The target was 2-polyprenyl-6-hydroxyphenyl methylase/3-demethylubiquinone-9 3-methyltransferase from Pseudomonadota.

Target sequence: MNIAKNTICLWYDDDAEGAARFYAETFPDSSVGAINLAPGDYPSGKEGDVITVEFTVMGVACIGLNGGPDFQHNEAFSFQVATEDQEETDRYWNAIIGNGGQESECGWCKDKWGHFLADYASGPHQRL

Starting minibinder, 63 residues: SYRRMDLRMLERLAAIIKARLRQSRRRAEEAKGDKEASRRYRRKVDNLTRFLSMLMEAIEEQQ

Folding the sequences together gives this model.
Amino acid sequence: MNIAKNTICLWYDDDAEGAARFYAETFPDSSVGAINLAPGDYPSGKEGDVITVEFTVMGVACIGLNGGPDFQHNEAFSFQVATEDQEETDRYWNAIIGNGGQESECGWCKDKWGHFLADYASGPHQRL
Amino acid sequence: SYRRMDLRMLERLAAIIKARLRQSRRRAEEAKGDKEASRRYRRKVDNLTRFLSMLMEAIEEQQ
Repeated sequence: MNIAKNTICLWYDDDAEGAARFYAETFPDSSVGAINLAPGDYPSGKEGDVITVEFTVMGVACIGLNGGPDFQHNEAFSFQVATEDQEETDRYWNAIIGNGGQESECGWCKDKWGHFLADYASGPHQRL
Repeated sequence: SYRRMDLRMLERLAAIIKARLRQSRRRAEEAKGDKEASRRYRRKVDNLTRFLSMLMEAIEEQQ
């Protein structure tokens, strides 16, 4: 099977599967694909643990890597989520915050796993 | 769908880890004179080296 030319690799401590499932449950055009198991022990996991998860977030192909705590996400990378109205914006925002995320400023929030997301209404009714 | 890693995914992951290892080695060298930073980066180098060794062994077994 061919690998997509552009796939975003996201570093997780140990819960790439939880993140992928959350995105699939929350956002449209999102799904969990292959969940790959470690073929041997490594510093942050054991043989048979979930080590990578292939998933899609709103049409964007991703690989989640359970690489351990050595690398953390920061504000330099974010998902920009276009919504049609305030209700949709609030729905995603509340899902993120309600699942252990944190508000940030100016339409940004950070999810439970440290990924920054910015929601904005792009439809003709966003004025309110 | 849980599955064992195939060769393509193993090679892809090894490439990711190699890139992080090169970066961490560079950061450790750049941090000379700062004992805490240098120690942090060397720890990352050690971890990434063991991670890569596991992946390379798995790749060898599938060839």

All structures and verdicts on binding here came from computed predictions, and none was checked by experiment.

## Candidate 1

Alanine in place of Arg39 and phenylalanine in place of Met54, both in the binder's second helix, gave a poorer predicted binder than the starting design, which remained the incumbent. Position 39 had no lasting contact either way. The ring kept methionine's contacts with target loop residues Pro39, Gly40 and Tyr42 and added Asp41, but binder Asn47 and Ala58 lost touch with that loop, perhaps displaced by the extra bulk.

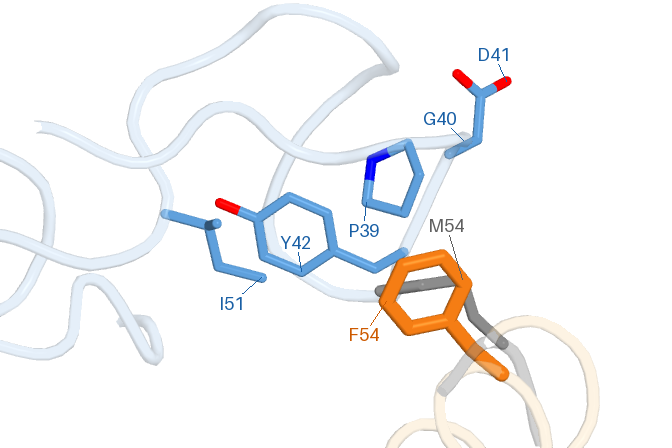
Phenylalanine in place of Met54 beside target Pro39 to Tyr42, with the old side chain gray, the new one orange and target residues blue. Throughout, dashed lines are the polar contacts of just the one model drawn; the text counts only contacts that most of the models share.

## Candidate 2

With glycine in place of Met5, methionine in place of Phe51 and glycine in place of Met54, predicted binding was far weaker. The original side chains had covered target Asn36, Pro39, Gly40, Tyr42 and Ile51. The candidate could not be placed reliably, so its contacts were unknown, though the loss of so much hydrophobic surface was a plausible cause.

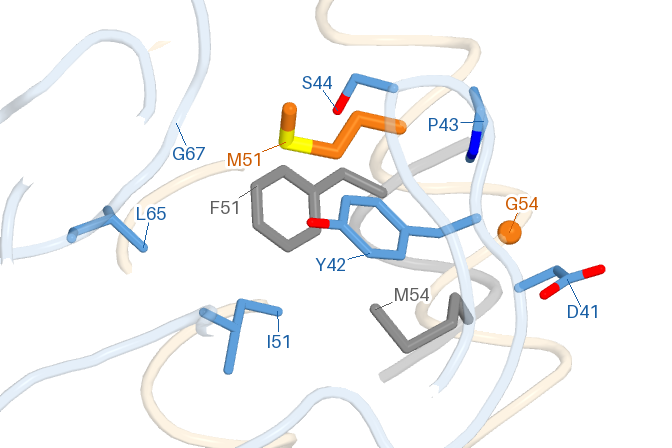
Methionine in place of Phe51 and glycine in place of Met54, with target Tyr42, Pro43, Ile51 and Leu65.

## Candidate 3

Histidine in place of Arg20 and isoleucine in place of Met54 weakened predicted binding. On the first helix, histidine lay against target Trp11 and Phe71, as arginine had. Isoleucine kept target Gly40 but lost Pro39 and Tyr42, suggesting that a shorter, branched side chain could not span the loop.

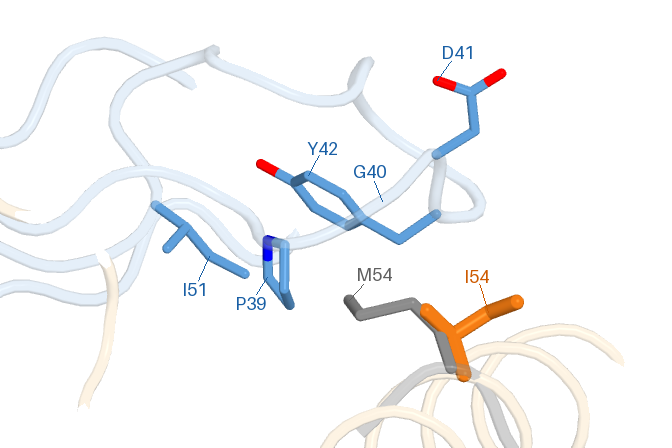
Isoleucine in place of Met54, near target Pro39, Gly40 and Tyr42.

## Candidate 4

Serine in place of Met9, lysine in place of Arg20 and arginine in place of Lys32 made a better predicted binder, which became the incumbent. Met9 had rested against target Glu54, whereas serine only grazed it and nearby Asn36. Lysine stayed against target Trp11 and Phe71, aromatic rings that suit a long, positively charged side chain. Binder loop position 32 stayed out of the interface. Elsewhere, binder Phe51 gained target Leu65, while binder Met5 lost target Ile51. These contacts did not clearly explain the gain.

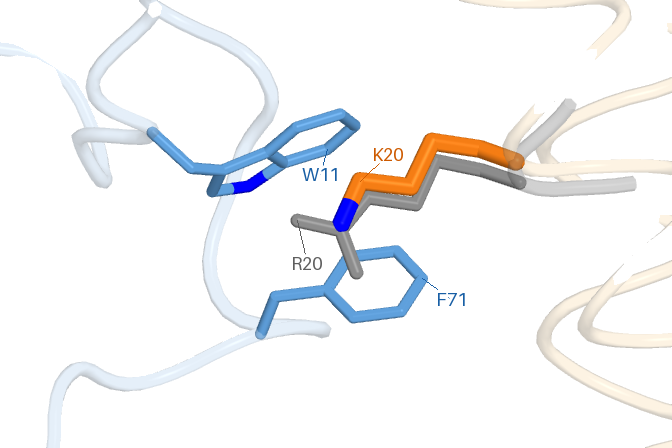
Lysine in place of Arg20, beside target Trp11 and Phe71.

## Candidate 5

Tyrosine in place of Arg4, together with phenylalanine in place of Met54, left predicted binding weaker than the new incumbent's. Arg4, on the binder's strand, had no regular partner, while tyrosine reached target Leu37, Ala38, Pro39 and Gly48. Phenylalanine again added target Asp41, and binder Asn47 and Ala58 again lost target Pro43 and Pro39, respectively. Such losses may have outweighed the added contacts.

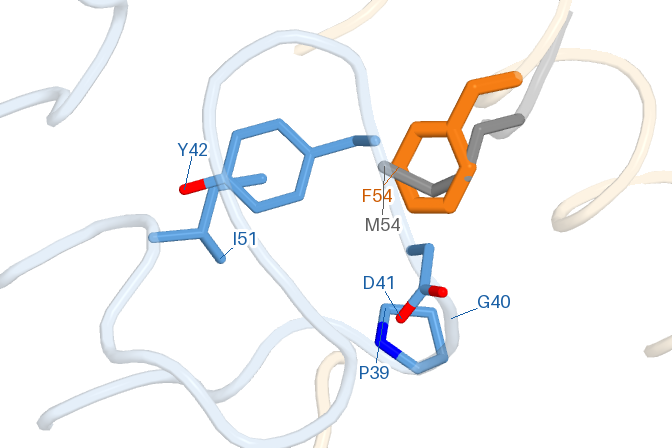
Phenylalanine in place of Met54, with target Pro39, Asp41 and Tyr42.

## Candidate 6

This candidate had tyrosine in place of Arg4, isoleucine in place of Lys44 and phenylalanine in place of Met54. Predicted binding was about unchanged, so the incumbent stayed. The aromatic residues made the same contacts as in candidate 5. Isoleucine, on the second helix, remained against target Asp70 and Phe71 but gave up lysine's hydrogen bond to the Asp70 backbone, which binder Arg40 now supplied. As the only difference from candidate 5, isoleucine appeared to help in this setting.

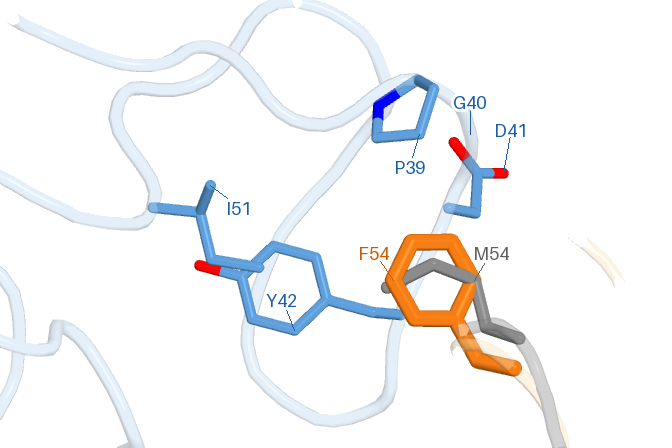
Phenylalanine in place of Met54, shown with target Pro39 to Tyr42 and Ile51.

## Candidate 7

Alanine in place of Arg22, arginine in place of Glu36 and leucine in place of Gln62 produced a comparable predicted binder and were not kept. None of these helical positions engaged the target before or after, which fitted the outcome. A new contact between binder Leu10 and target Pro39 made no evident difference.

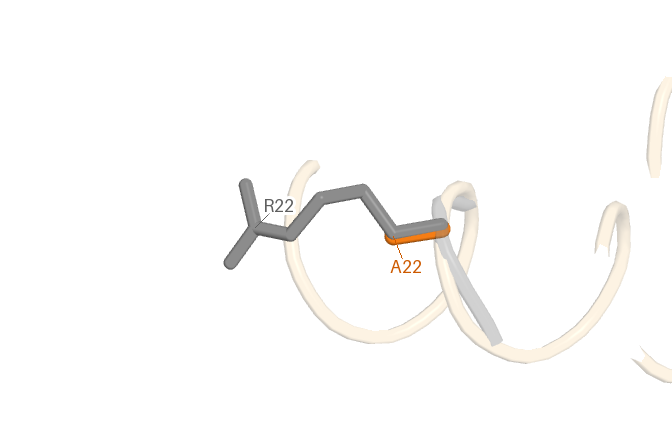
Alanine in place of Arg22, with no target residue near enough to draw.

## Candidate 8

Combining tyrosine in place of Arg4, alanine in place of Glu29 and phenylalanine in place of Met54 gave weaker predicted binding. Position 29 was out of contact in both forms, and the aromatic residues repeated their contacts from candidate 5. Binder Asn47 and Arg50 both lost target Pro43, again hinting that the ring fitted at its neighbours' expense.

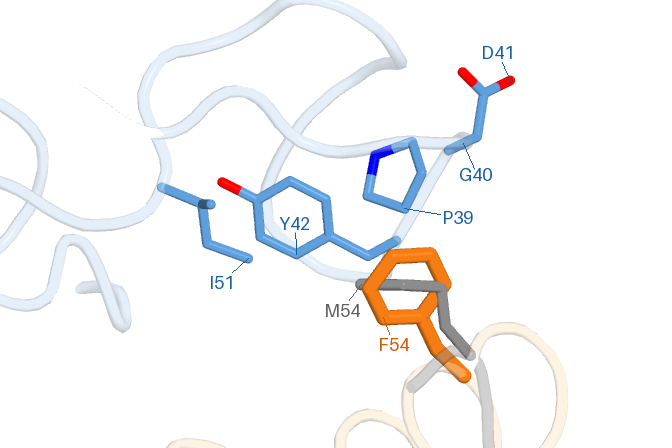
Phenylalanine in place of Met54, next to target Gly40, Asp41 and Tyr42.

## Candidate 9

Methionine in place of Arg12, threonine in place of Asn47 and valine in place of Met54 made a much poorer predicted binder. Position 12 traded a hydrogen bond with target Thr7 for nonpolar contact with Ile63. Threonine kept target Pro43 but lacked asparagine's hydrogen bond to Asp70. Valine gave up methionine's loop contacts and merely brushed target Asp41. Any of these losses could have contributed.

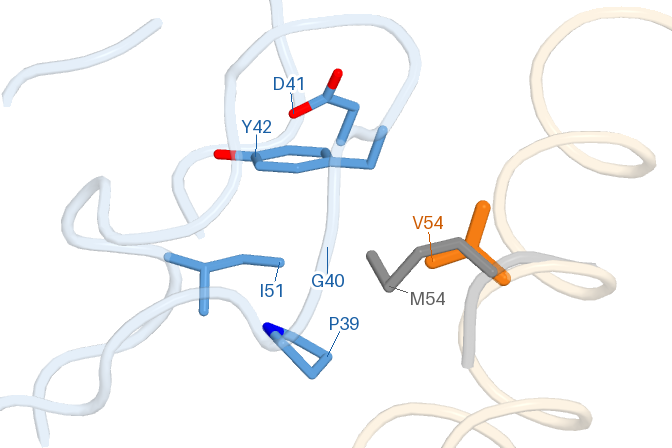
Valine in place of Met54, with target Pro39 to Tyr42.

## Candidate 10

With histidine in place of Arg3, phenylalanine in place of Leu10 and leucine in place of Met54, predicted binding was weaker. Histidine preserved the strand's backbone hydrogen bonds to target Ile35 and Leu37, and position 10 lost its faint contact with target Pro39. Leucine only skimmed the loop that methionine had covered, and binder Arg12 lost its bond to target Thr7. Looser loop packing was a likely factor.

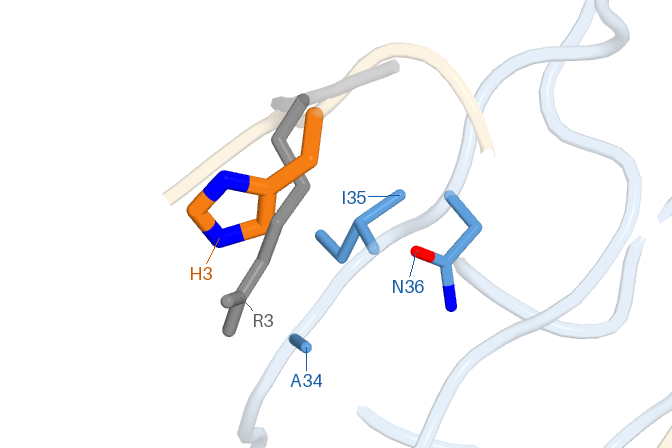
Histidine in place of Arg3, alongside target Ala34, Ile35 and Asn36.

## Candidate 11

Tyrosine in place of Arg4 and arginine in place of Glu57 left predicted binding roughly level, and the incumbent stood. Tyrosine again spread over target Leu37 to Pro39 and Gly48, while position 57 stayed clear of the target. Binder Met5 regained target Ile51, but binder Arg3 lost target Ala34. The tyrosine's added surface was apparently not enough.

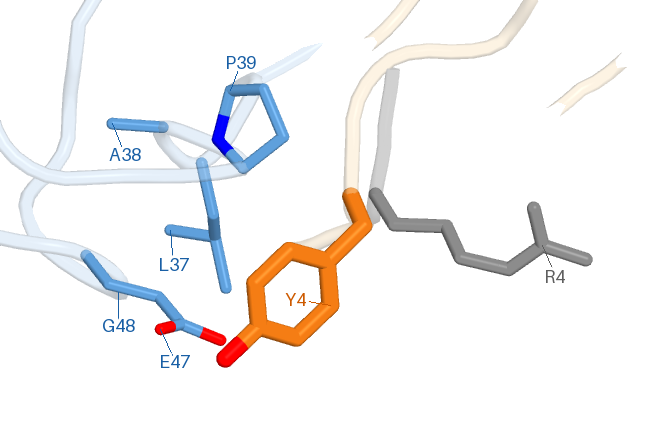
Tyrosine in place of Arg4, with target Leu37, Ala38, Pro39 and Gly48.

## Candidate 12

Histidine in place of Ser1, aspartate in place of Ser9 and arginine in place of Met54 yielded a poorer predicted binder. The binder shifted on the target. Histidine added hydrogen bonds to the backbone of target Val32 and Gly33, but aspartate lost serine's light contact with target Asn36 and Glu54, possibly through repulsion by the glutamate. Arginine left methionine's site for target Ser44 and the Gly67 backbone, as might be expected of a charged group seeking polar partners.

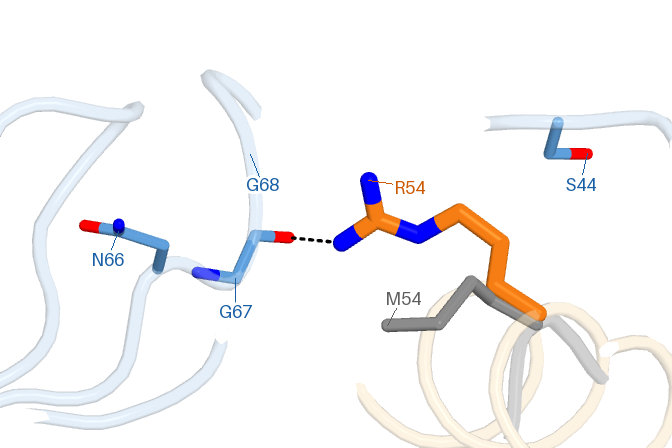
Arginine in place of Met54 near target Ser44 and Gly67, with the old binder laid onto the new pose.

## Candidate 13

Given tyrosine in place of Arg4, isoleucine in place of Lys44 and arginine in place of Glu61, predicted binding was stronger, and all three passed into a new incumbent. Tyrosine made its usual contacts around target Pro39. Isoleucine sat against target Asp70 and Phe71, with binder Arg40 again taking over the backbone hydrogen bond. Unlike glutamate, the arginine near the end of the second helix bonded to the backbone of target Pro39. The earlier comparison supported a role for isoleucine, but the separate contributions here were unresolved.

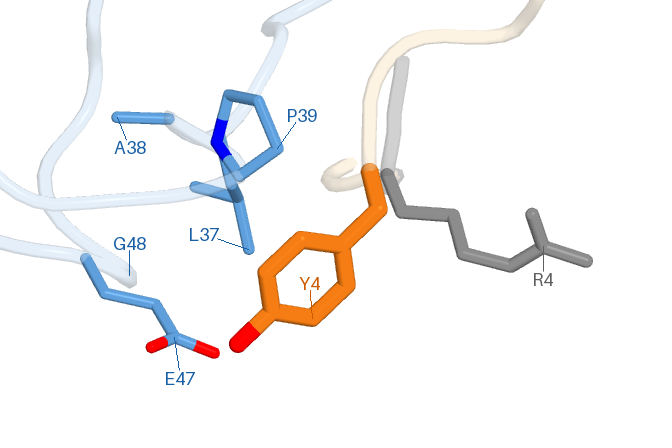
Tyrosine in place of Arg4, beside target Leu37 to Pro39, Glu47 and Gly48.

## Candidate 14

Alanine in place of Leu13 and phenylalanine in place of Met54 gave a better predicted binder, and both were carried forward. Leu13, on the first helix, had pressed against target Ile51, Thr52 and Leu65, whereas alanine hardly reached the latter two. Phenylalanine covered target Pro39 through Tyr42 and, unlike in earlier candidates, Ile51 as well. Trimming the leucine may have let the ring settle further in, although alanine was never tried alone and the incumbent had also changed since those attempts.

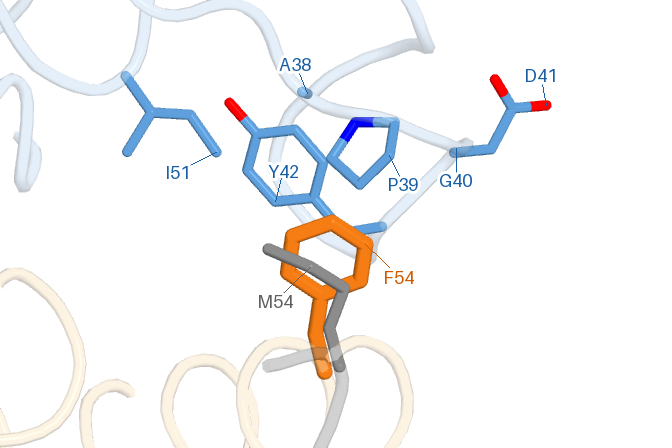
Phenylalanine in place of Met54, with target Ala38 to Tyr42 and Ile51.

## Candidate 15

Asparagine in place of Arg3, threonine in place of Ser9 and leucine in place of Phe54 made predicted binding much weaker. Asparagine maintained the backbone pairing but lost arginine's hydrogen bond to target Asn36 and salt bridge to target Glu54. Threonine touched target Asn36, as serine had in the incumbent. Leucine fell short of target Asp41 and Ile51, so positions 3 and 54 were the likelier sources of the decline.

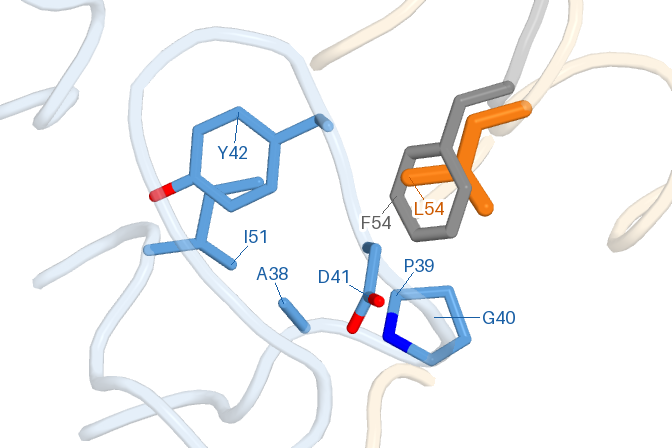
Leucine in place of Phe54, near target Pro39, Asp41, Tyr42 and Ile51.

## Candidate 16

The candidate with methionine in place of Arg3 and glutamate in place of Lys20 was a poorer predicted binder. Methionine kept the backbone pairing but could not reproduce arginine's polar bonds to target Asn36 and Glu54. Glutamate held target Trp11 and lost Phe71. Both substitutions removed positive charge from a binder facing an acidic surface, which may have added to the cost.

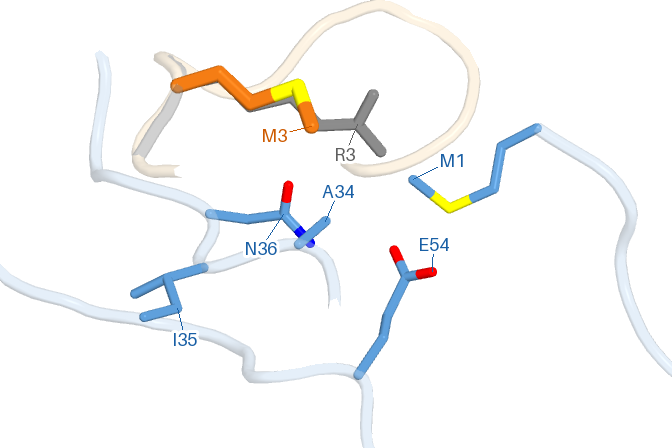
Methionine in place of Arg3, with target Ile35, Asn36 and Glu54.

## Candidate 17

With leucine in place of Ala13, valine in place of Ile16 and aspartate in place of Lys20, predicted binding was far weaker. Leucine restored contact with target Thr52 and Leu65. Valine, however, lost target Ile63 and Leu65 and scarcely reached Cys9, while aspartate largely withdrew from target Trp11 and Phe71. The shorter side chains probably loosened the first helix's hold, and leucine may also have hindered the seating of binder Phe54.

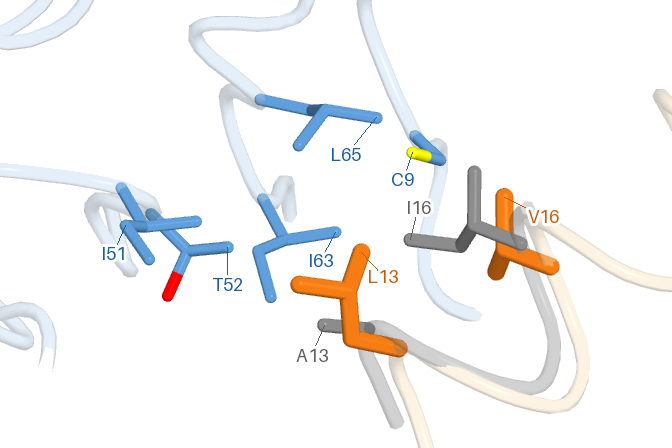
Leucine in place of Ala13 and valine in place of Ile16, with target Cys9, Thr52, Ile63 and Leu65.

## Candidate 18

Phenylalanine in place of Arg3 and leucine in place of Lys20 resulted in a much poorer predicted binder. Phenylalanine kept the backbone pairing and touched target Ala34 but forfeited the bonds to target Asn36 and Glu54. Leucine still met target Trp11 and Phe71, though binder Leu48 lost the latter. Hydrophobic contact seemed unable to replace what one or both charged residues had provided.

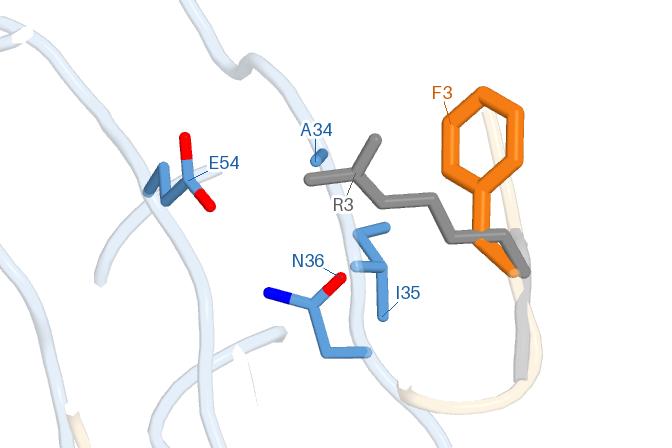
Phenylalanine in place of Arg3, beside target Ala34, Asn36 and Glu54.

## What the predictions favored

Candidate 14 was the best design overall, a far better predicted binder than the start, with a confidently modelled interface. It had acquired Tyr4, Ser9, Ala13, Lys20, Arg32, Ile44, Phe54 and Arg61.

Final sequence: SYRYMDLRSLERAAAIIKAKLRQSRRRAEEARGDKEASRRYRRIVDNLTRFLSFLMEAIERQQ

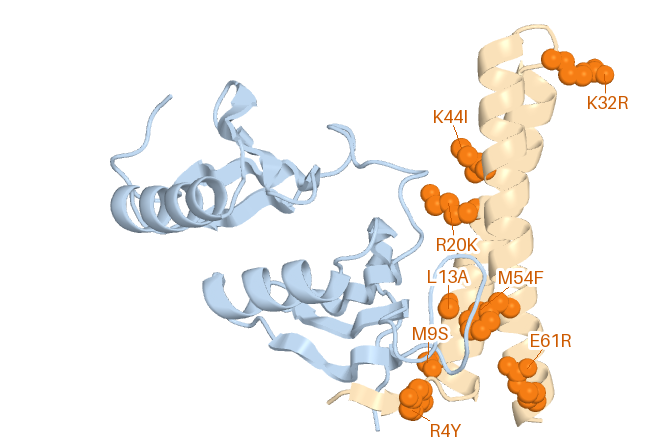
The whole final complex, with the target pale blue, the binder pale orange and side chains that differ from the start as orange spheres.

The predictions favored a short binder strand paired with target Ile35 and Leu37, with arginine at position 3 to engage target Asn36 and Glu54, flanked by packing from binder Tyr2, Tyr4 and Met5. On the first helix, they favored isoleucine at 16 against target Cys9, Ile63 and Leu65, and a long, positive side chain at 20 against target Trp11 and Phe71.

On the second helix, the preferred arrangement put binder Ile44 against target Asp70 and Phe71, hydrogen-bonded binder Arg40 and Asn47 to that aspartate, and set binder Phe51 against target Tyr42 and Ile51. Position 54 called for a large hydrophobic side chain across the target's Pro39 to Tyr42 loop: methionine, or phenylalanine when accompanied by alanine at 13.

Candidates fared worse in the predictions when they carried a small, branched aliphatic or charged residue at 54, lost the positive charge at 3 or 20, or shortened position 16. Each of those changes came with others, so they are best treated as likely hazards to avoid.